# Designing a minibinder for a Silvibacterium Hpt domain-containing protein

Target sequence: MTDPTAQEKIAQALRGIWISSRATLEERISVLTQAGQALAAGTLDDSLRQQAESAAHKLAGVLGTFGMPRGSALASQLEQALGNEKSNDRHAEVQQWLVELREEMAAQDRRCA

Starting binder: SPEEEEKKALKKLLQRLSILLSYYKDYEPEEKNKMKGGLKIIKEVLKEMLKEVPPEGKEIIKILQELIRIINILLAA

Structure prediction before any mutation:
């Protein structure tokens, strides 16, 4: 029989990875926020679009790793809307998805506190 | 049962680490470095768990071995 505290140690280590990674995840969300603002202003260029696509892709992976399927799905939607899909009138959807993504991050932050 | 709950938790961890492995080439070295400490802790806990599993617990043994294998790949990347 395995030691019941083993599960607790694993959970604590996963929370530690979240905490240590959090600044990197925030940097990615900041890139997405900047891209969303540029989209709304009609100033989103190819360079920022590519940076946003990459940031969203990496974010979807990490959020999936931490068992956040809604957060991962939001990141994937942002990847498509900001990177691979050219849509001048999707800025309202992007802003809403960013609000929801930040809510998912806050919920995970509370689980890890 | 406690054994089934443990197996379920280990399978969930296996799913999560498999996702991480599938993305690891896309992450920057600095991001990977931030994960290494936690991955080393998890690896050591899994190795201790493996020592305590009775020989008839073959499925749990296989899950623990696969988890350790994945973590070794992640740590080497």
């Amino acid at each position: 029989m395995t030691d019941p505290t083993a599960q607790e140690k694993i959970a604590q280590a996963l929370r530690g990875i979240w905490i240590s990674s959090r600044a990197t995840l925030e940097e990615r969300i900041s890139v997405l926020t900047q891209a969303g603002q540029a989209l709304a202003a009609g100033t989103l260029d190819d360079s920022l679009r590519q940076q946003a696509e990459s940031a969203a892709h990496k974010l979807a992976g990490v959020l999936g790793t931490f068992g956040m399927p809604r957060g991962s799905a939001l990141a994937s939607q942002l990847e498509q809307a900001l990177g691979n899909e050219k849509s001048n009138d999707r800025h309202a959807e992007v802003q809403q998805w960013l609000v929801e993504l930040r809510e998912e991050m806050a919920a995970q932050d509370r689980r890890c506190a | 049962s406690p054994e089934e709950e443990e197996k379920k938790a280990l399978k969930k961890l296996l799913q999560r680490l498999s996702i991480l492995l599938s993305y690891y080439k896309d992450y920057e070295p600095e991001e990977k470095n931030k994960m290494k400490g936690g991955l080393k802790i998890i690896k050591e806990v899994l190795k201790e768990m493996l020592k305590e599993v009775p020989p008839e617990g073959k499925e749990i043994i296989k899950i623990l071995q696969e988890l350790i294998r994945i973590i070794n790949i992640l740590l080497a990347a």

All structures and binding outcomes here are computed by a model, not measured.

## Helix 2 and a loop

Round 1. The binder's Ile42 rests against target Ile10, Ala13 and Leu14, and its Val45 against target Ala6, Lys9 and Ile10. What do Ile42Leu and Val45Ile do together?

Result: Predicted affinity decreases sharply. The model cannot place the binder reliably. Both mutations keep hydrophobic side chains, so shape may be the problem.

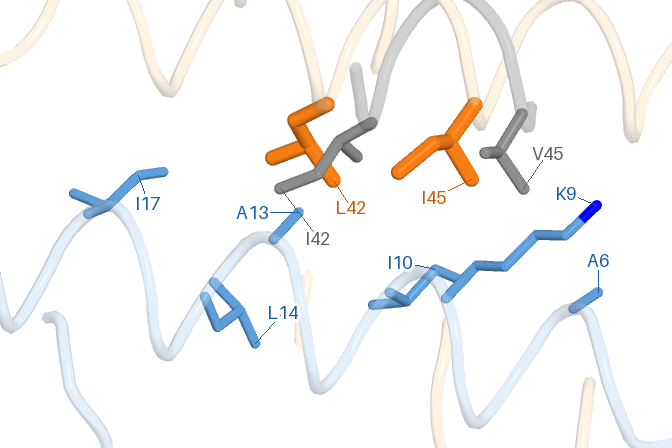
Ile42Leu and Val45Ile near target Ile10, Ala13 and Leu14, with old side chains gray, new ones orange and target residues blue. Dashes in these pictures mark polar contacts in a single prediction; a bond that most other predictions lack is treated as absent in the text.

Round 2. The binder's Gly57 lies in a loop, with no lasting target contact. Does Gly57Phe matter?

Result: Predicted affinity is essentially unchanged, and the starting design remains the current lead. The ring finds no partner either, which probably explains this.

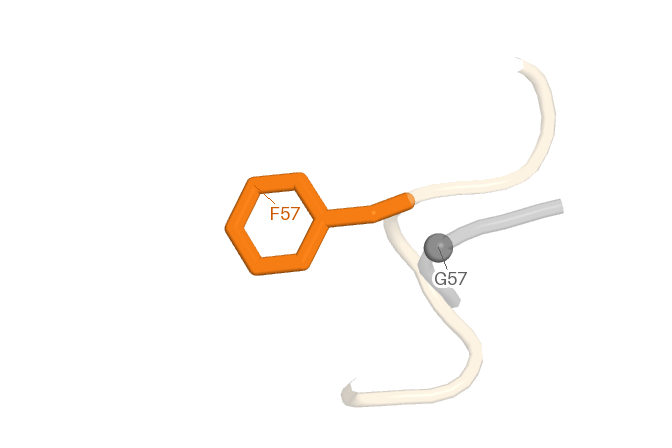
Gly57Phe, with no target residue close enough to draw.

## The loop at Tyr27 and helix 1

Round 3. The binder's Tyr27 lies against target Lys58 and Val62 and hydrogen-bonds to their backbone. How does Tyr27Trp fare?

Result: The binder is much less likely to bind, by the model. Trp27 touches only Val62, while binder Asp26 now meets Lys58. The bulkier ring lacks tyrosine's hydroxyl, and the lost backbone bonds are a likely cost.

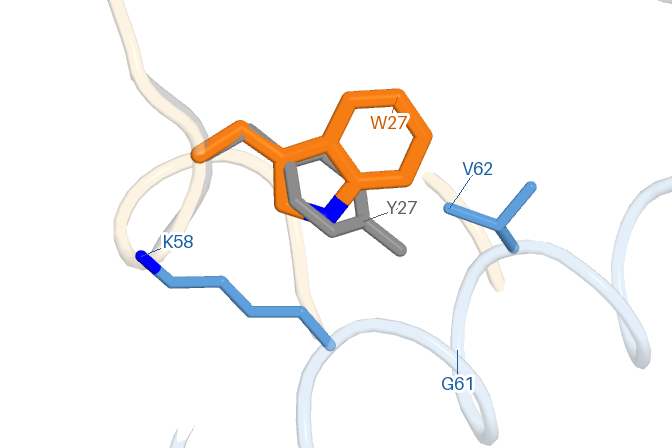
Tyr27Trp beside target Lys58, Gly61 and Val62.

Round 4. The binder's Ala9, on helix 1, only grazes target Gln7. What if Ala9Tyr accompanies Tyr27Trp?

Result: Predicted affinity is lower than the current lead's. Trp27 again touches only Val62, but Tyr9 reaches target Gln7 and Ile10. The drop is smaller than with Tyr27Trp alone, so this added packing may partly compensate.

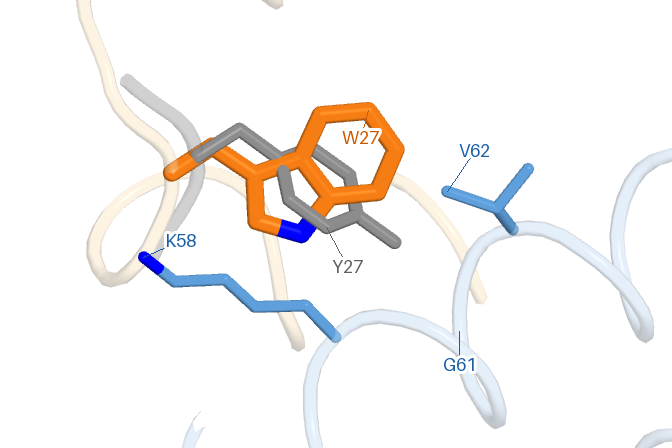
Tyr27Trp from the paired mutations, near target Lys58, Gly61 and Val62.

Round 5. The binder's Leu13, also on helix 1, leans on target Ile10. What follows from Leu13His?

Result: The mutation is predicted to be very damaging. His13 still touches Ile10 and adds a hydrogen bond to target Gln7. That bond apparently cannot repay putting a polar ring against a hydrophobic side chain.

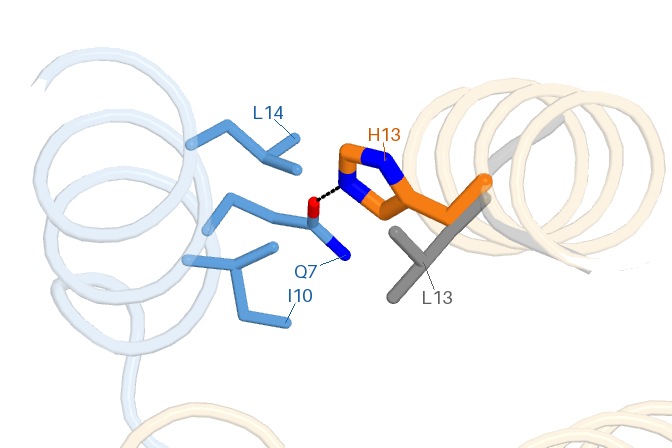
Leu13His beside target Gln7, Ile10 and Leu14.

## Across the helices

Round 6. The binder's Arg16, on helix 1, touches target Thr65. What happens when Arg16Leu joins Ile42Leu at the target's Ile10, Ala13 and Leu14 patch?

Result: Predicted affinity decreases steeply. No dependable bound structure emerges. Ile42Leu is shared with round 1 and so is suspect, though losing arginine's long polar side chain could also contribute.

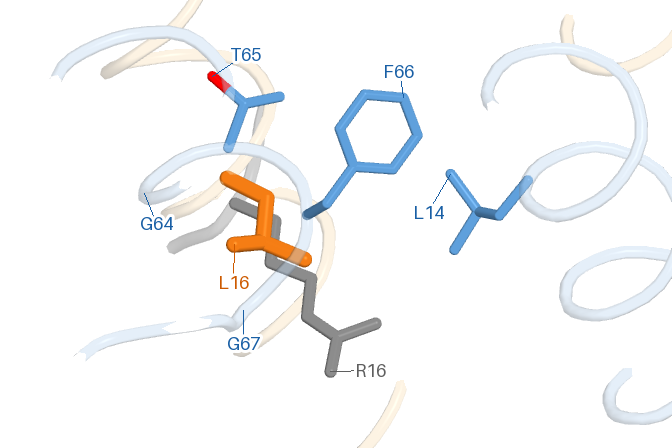
Arg16Leu near target Gly64, Thr65 and Phe66.

Round 7. The binder's Leu20, on helix 1, contacts target Thr65 and hydrogen-bonds to it through its own backbone. How does Leu20Ile fare with Ile42Glu, in that same Ile10 patch?

Result: By the model, binding is far less likely. The binder's placement is uncertain. A charge among hydrophobic residues is plausibly costly, but the mutations cannot be separated.

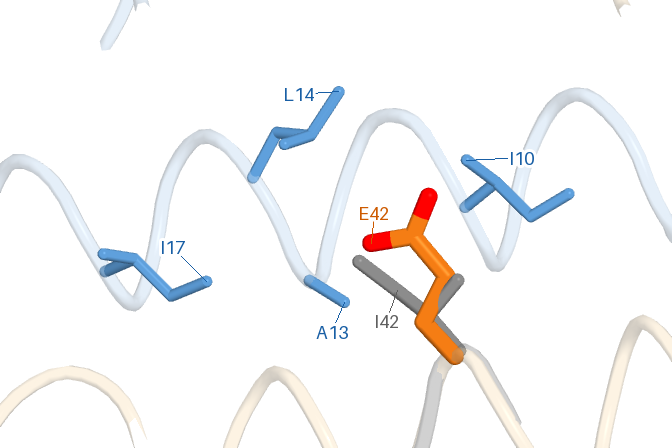
Ile42Glu, overlaid on the earlier design's pose, near target Ile10, Ala13, Leu14 and Ile17.

Round 8. The binder's Ile41, on helix 2, touches target Ala13, while its loop residue Pro54 has no regular partner. What about Ile41Phe with Pro54Ile?

Result: Predicted affinity is lower. Phe41 touches target Lys9 as well as Ala13, and Ile54 finds no partner. Binder Ala9 gains contact with target Gln7, while binder Lys34 stops packing against target Ser20. The ring may shift the helix, or removing proline may loosen the loop.

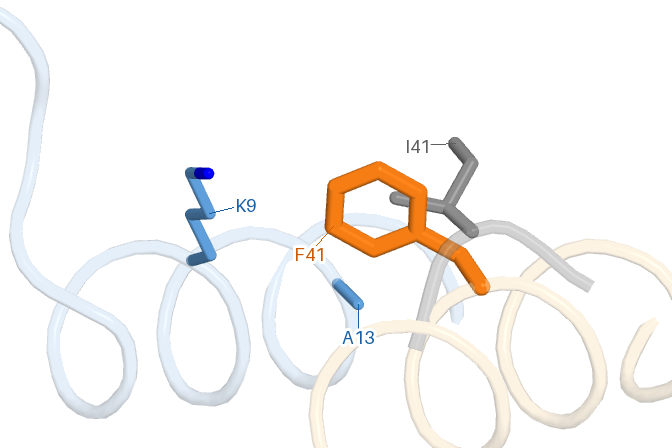
Ile41Phe beside target Lys9 and Ala13.

Round 9. Neither Asn33 nor Glu52, on the binder's helix 2, keeps a target contact. Do Asn33Gln and Glu52Lys make a difference?

Result: Predicted affinity increases, and this design becomes the current lead. Lys52 forms a salt bridge with target Asp3, while Gln33 has no steady partner. Turning a like charge into an opposite one is a plausible reason, although neither mutation is tested alone.

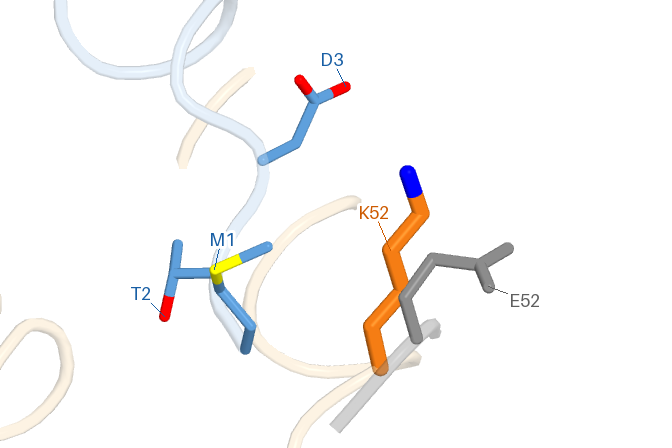
Glu52Lys near target Met1, Thr2 and Asp3.

Round 10. The binder's Met35, on helix 2, sits against target Ile17. What does Met35Phe do?

Result: The mutation is predicted to be advantageous and joins Gln33 and Lys52 in the current lead. Phe35 touches both Ile17 and target Phe66. The ring probably fills this hydrophobic space better, outweighing the loss of binder Leu20's backbone bond to target Thr65 and binder Lys34's contacts with target Ser20.

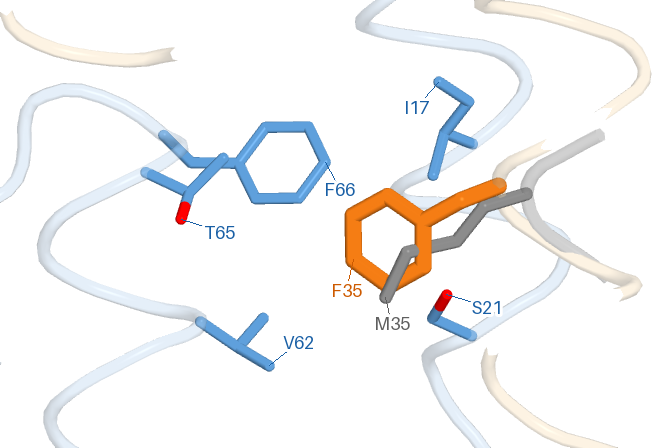
Met35Phe among target Ile17, Ser21, Val62, Thr65 and Phe66.

Round 11. The binder's Leu20 still rests on target Thr65. How does Leu20Phe compare?

Result: The binder is less likely to bind, by the model. Phe20 reaches no new partner, and binder Ile19 loses target Gly64. The extra bulk may nudge helix 1 away.

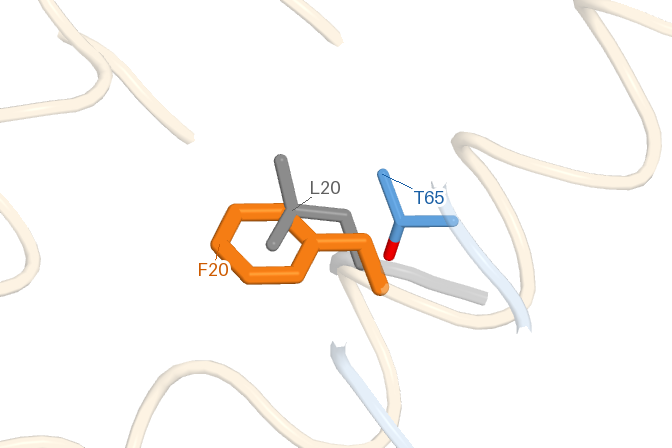
Leu20Phe beside target Thr65.

Round 12. The binder's Val45 contacts target Ala6, Lys9 and Ile10. What does Val45Ile do by itself?

Result: It is predicted to be tolerated, with no real gain, and is not kept. Ile45 has the same partners. This points to Ile42Leu as the trouble in round 1, although the current lead has changed since.

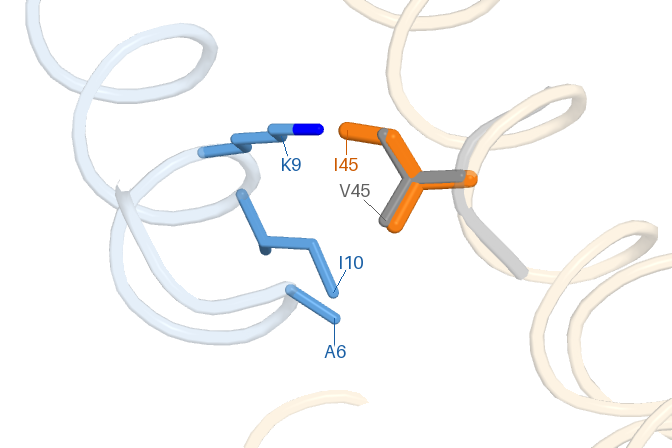
Val45Ile beside target Ala6, Lys9 and Ile10.

## Around the target's Arg28, Ile17 and Thr65

Round 13. The binder's Glu31, on helix 2, forms a salt bridge with target Arg28. What is the effect of Glu31Asn?

Result: Predicted affinity is much lower. Asn31 hydrogen-bonds to target Thr24 instead. Binder Glu6 gains contact with target Thr2, and binder Arg16 loses target Gly67. A shorter, neutral side chain seems a poor substitute for the charge pair.

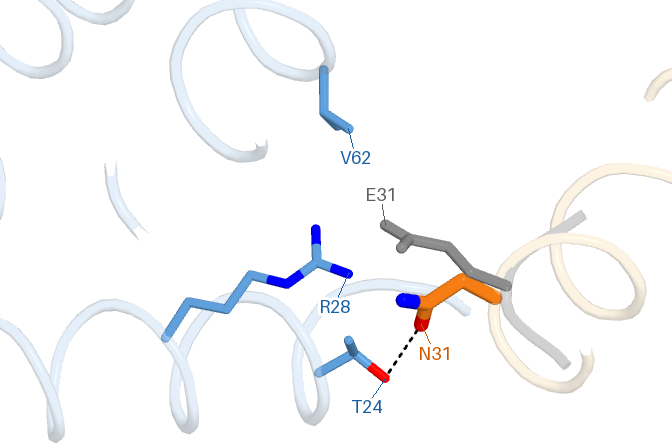
Glu31Asn near target Thr24, Arg28 and Val62.

Round 14. The binder's Gly38, on helix 2, just brushes target Ala13 and Ile17, while its Leu20 contacts target Thr65. How do Leu20Lys and Gly38Val fare?

Result: The pair is predicted to be severely damaging. The model settles on no trustworthy arrangement. Valine may crowd a close approach between helices, or lysine may bury a charge.

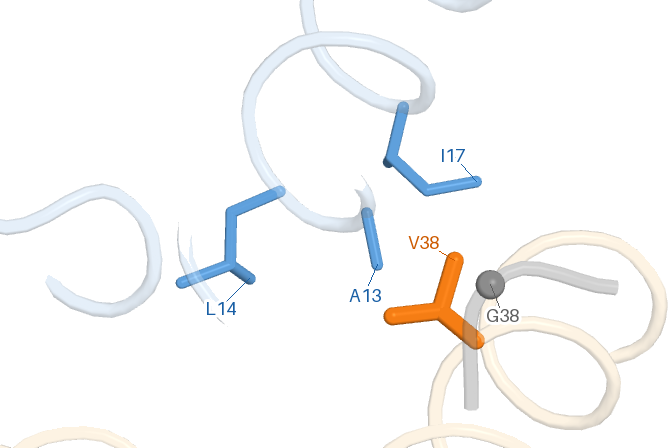
Gly38Val near target Ala13, Leu14 and Ile17.

Round 15. In the current lead, Arg16 lies along target Thr65, Phe66 and Gly67, hydrogen-bonding to the backbone of Thr65 and Phe66. Binder Met49, on helix 2, touches target Ala6. What do Arg16Trp and Met49Ile do?

Result: Predicted affinity decreases greatly. Ile49 keeps Ala6, while Trp16 packs against target Leu14 and retains only the Thr65 bond. Binder Leu13 gains target Leu14, and binder Ile19 and Tyr27 gain Thr65. However, Ile19 loses target Gly64, binder Tyr23 loses target His57, and binder Asp26 no longer hydrogen-bonds to it. The large ring may displace helix 1, though Met49Ile could contribute.

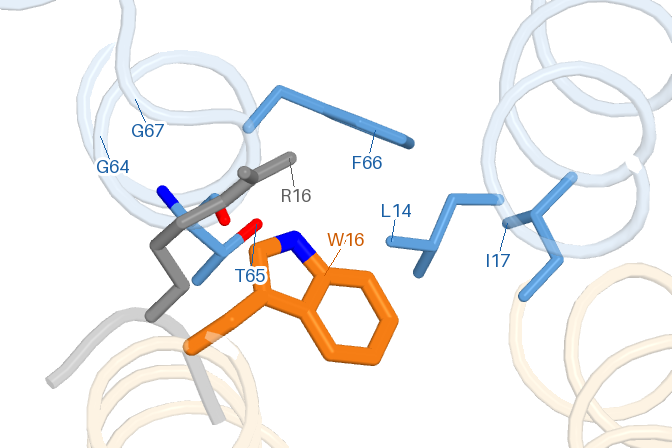
Arg16Trp near target Leu14, Thr65 and Phe66.

## The loop at Tyr27 and its neighbors

Round 16. The binder's loop residue Glu28 forms a salt bridge with target Lys58, as its Glu31 does with target Arg28. What comes of Glu28Arg with Glu31Asn?

Result: Binding becomes much less likely, by the model. No convincing complex is found. Arginine may repel Lys58, but Glu31Asn alone already causes a large predicted loss, so the share of Glu28Arg is unknown.

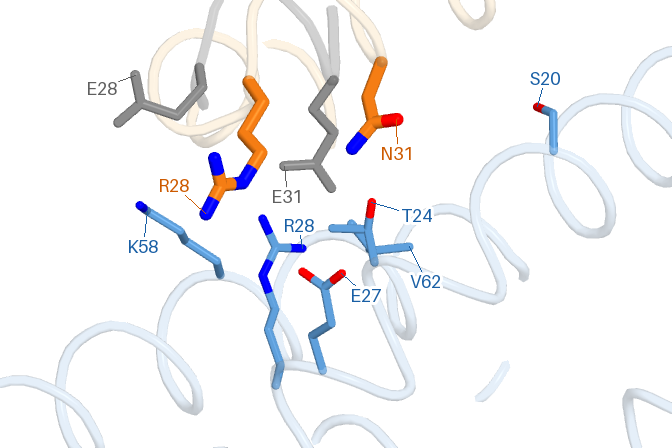
Glu28Arg and Glu31Asn, overlaid on the earlier design's pose, near target Thr24, Arg28 and Lys58.

Round 17. The binder's Tyr27 engages target Lys58 and Val62, and its Ile41 touches target Ala13. How do Tyr27Val and Ile41Met compare?

Result: Predicted affinity is lower. Val27 holds no target contact, Met41 keeps Ala13, and binder Lys34 regains target Ser20. Losing tyrosine's backbone bonds is again a likely cause, though the contacts do not explain why this costs less than Tyr27Trp alone.

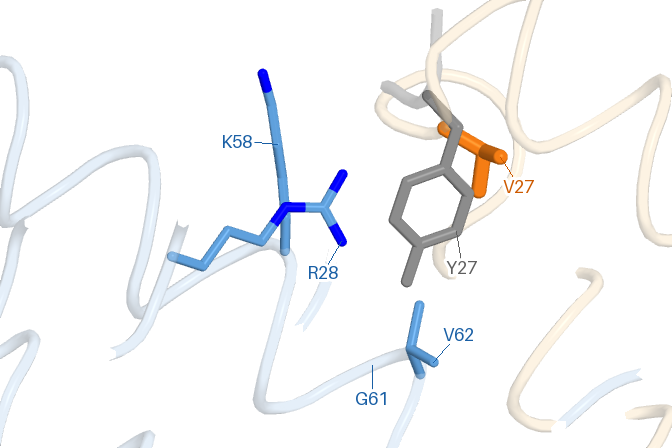
Tyr27Val near target Arg28, Lys58, Gly61 and Val62.

## What this target wants

The best design is that of round 10, carrying Asn33Gln, Met35Phe and Glu52Lys. Its predicted affinity is far higher than the starting binder's, and its interface is confidently modelled.

Final binder: SPEEEEKKALKKLLQRLSILLSYYKDYEPEEKQKFKGGLKIIKEVLKEMLKKVPPEGKEIIKILQELIRIINILLAA

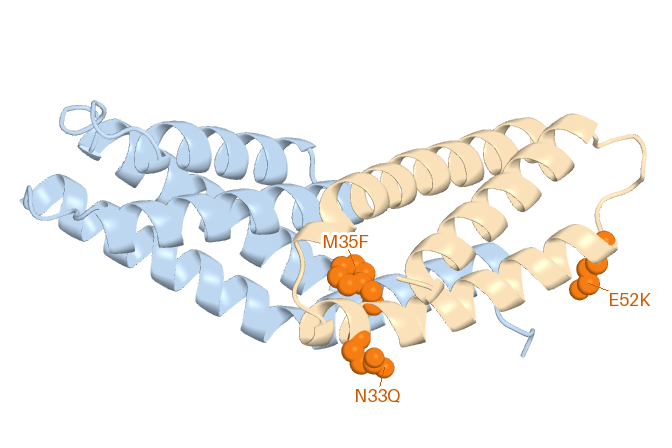
The final complex, with the target pale blue, the binder pale orange and side chains that differ from the start as orange spheres.

The predictions favor well-fitted hydrophobic binder residues: Phe35 against target Ile17 and Phe66, Leu13 against target Ile10, Leu20 against target Thr65, and valine or isoleucine at 45. Ile42, against target Ile10, Ala13 and Leu14, appears sensitive to shape, although it is never changed alone.

They also favor specific polar partners: the binder's Tyr27 for the backbone of target Lys58 and Val62, and its Glu31 for target Arg28. With less direct evidence, they support keeping binder Arg16 by the target's Thr65 and Phe66 backbone, and Glu28 opposite target Lys58. Binder Lys52 may help near target Asp3, but that salt bridge is not a steady contact in the final model.

The predictions argue against a polar ring at binder position 13, larger rings at 20 or 27, and losing the charge at 31. Charges at 20 or 42 and bulk at 16, 38 or 41 also look risky, though these appear only in paired mutations.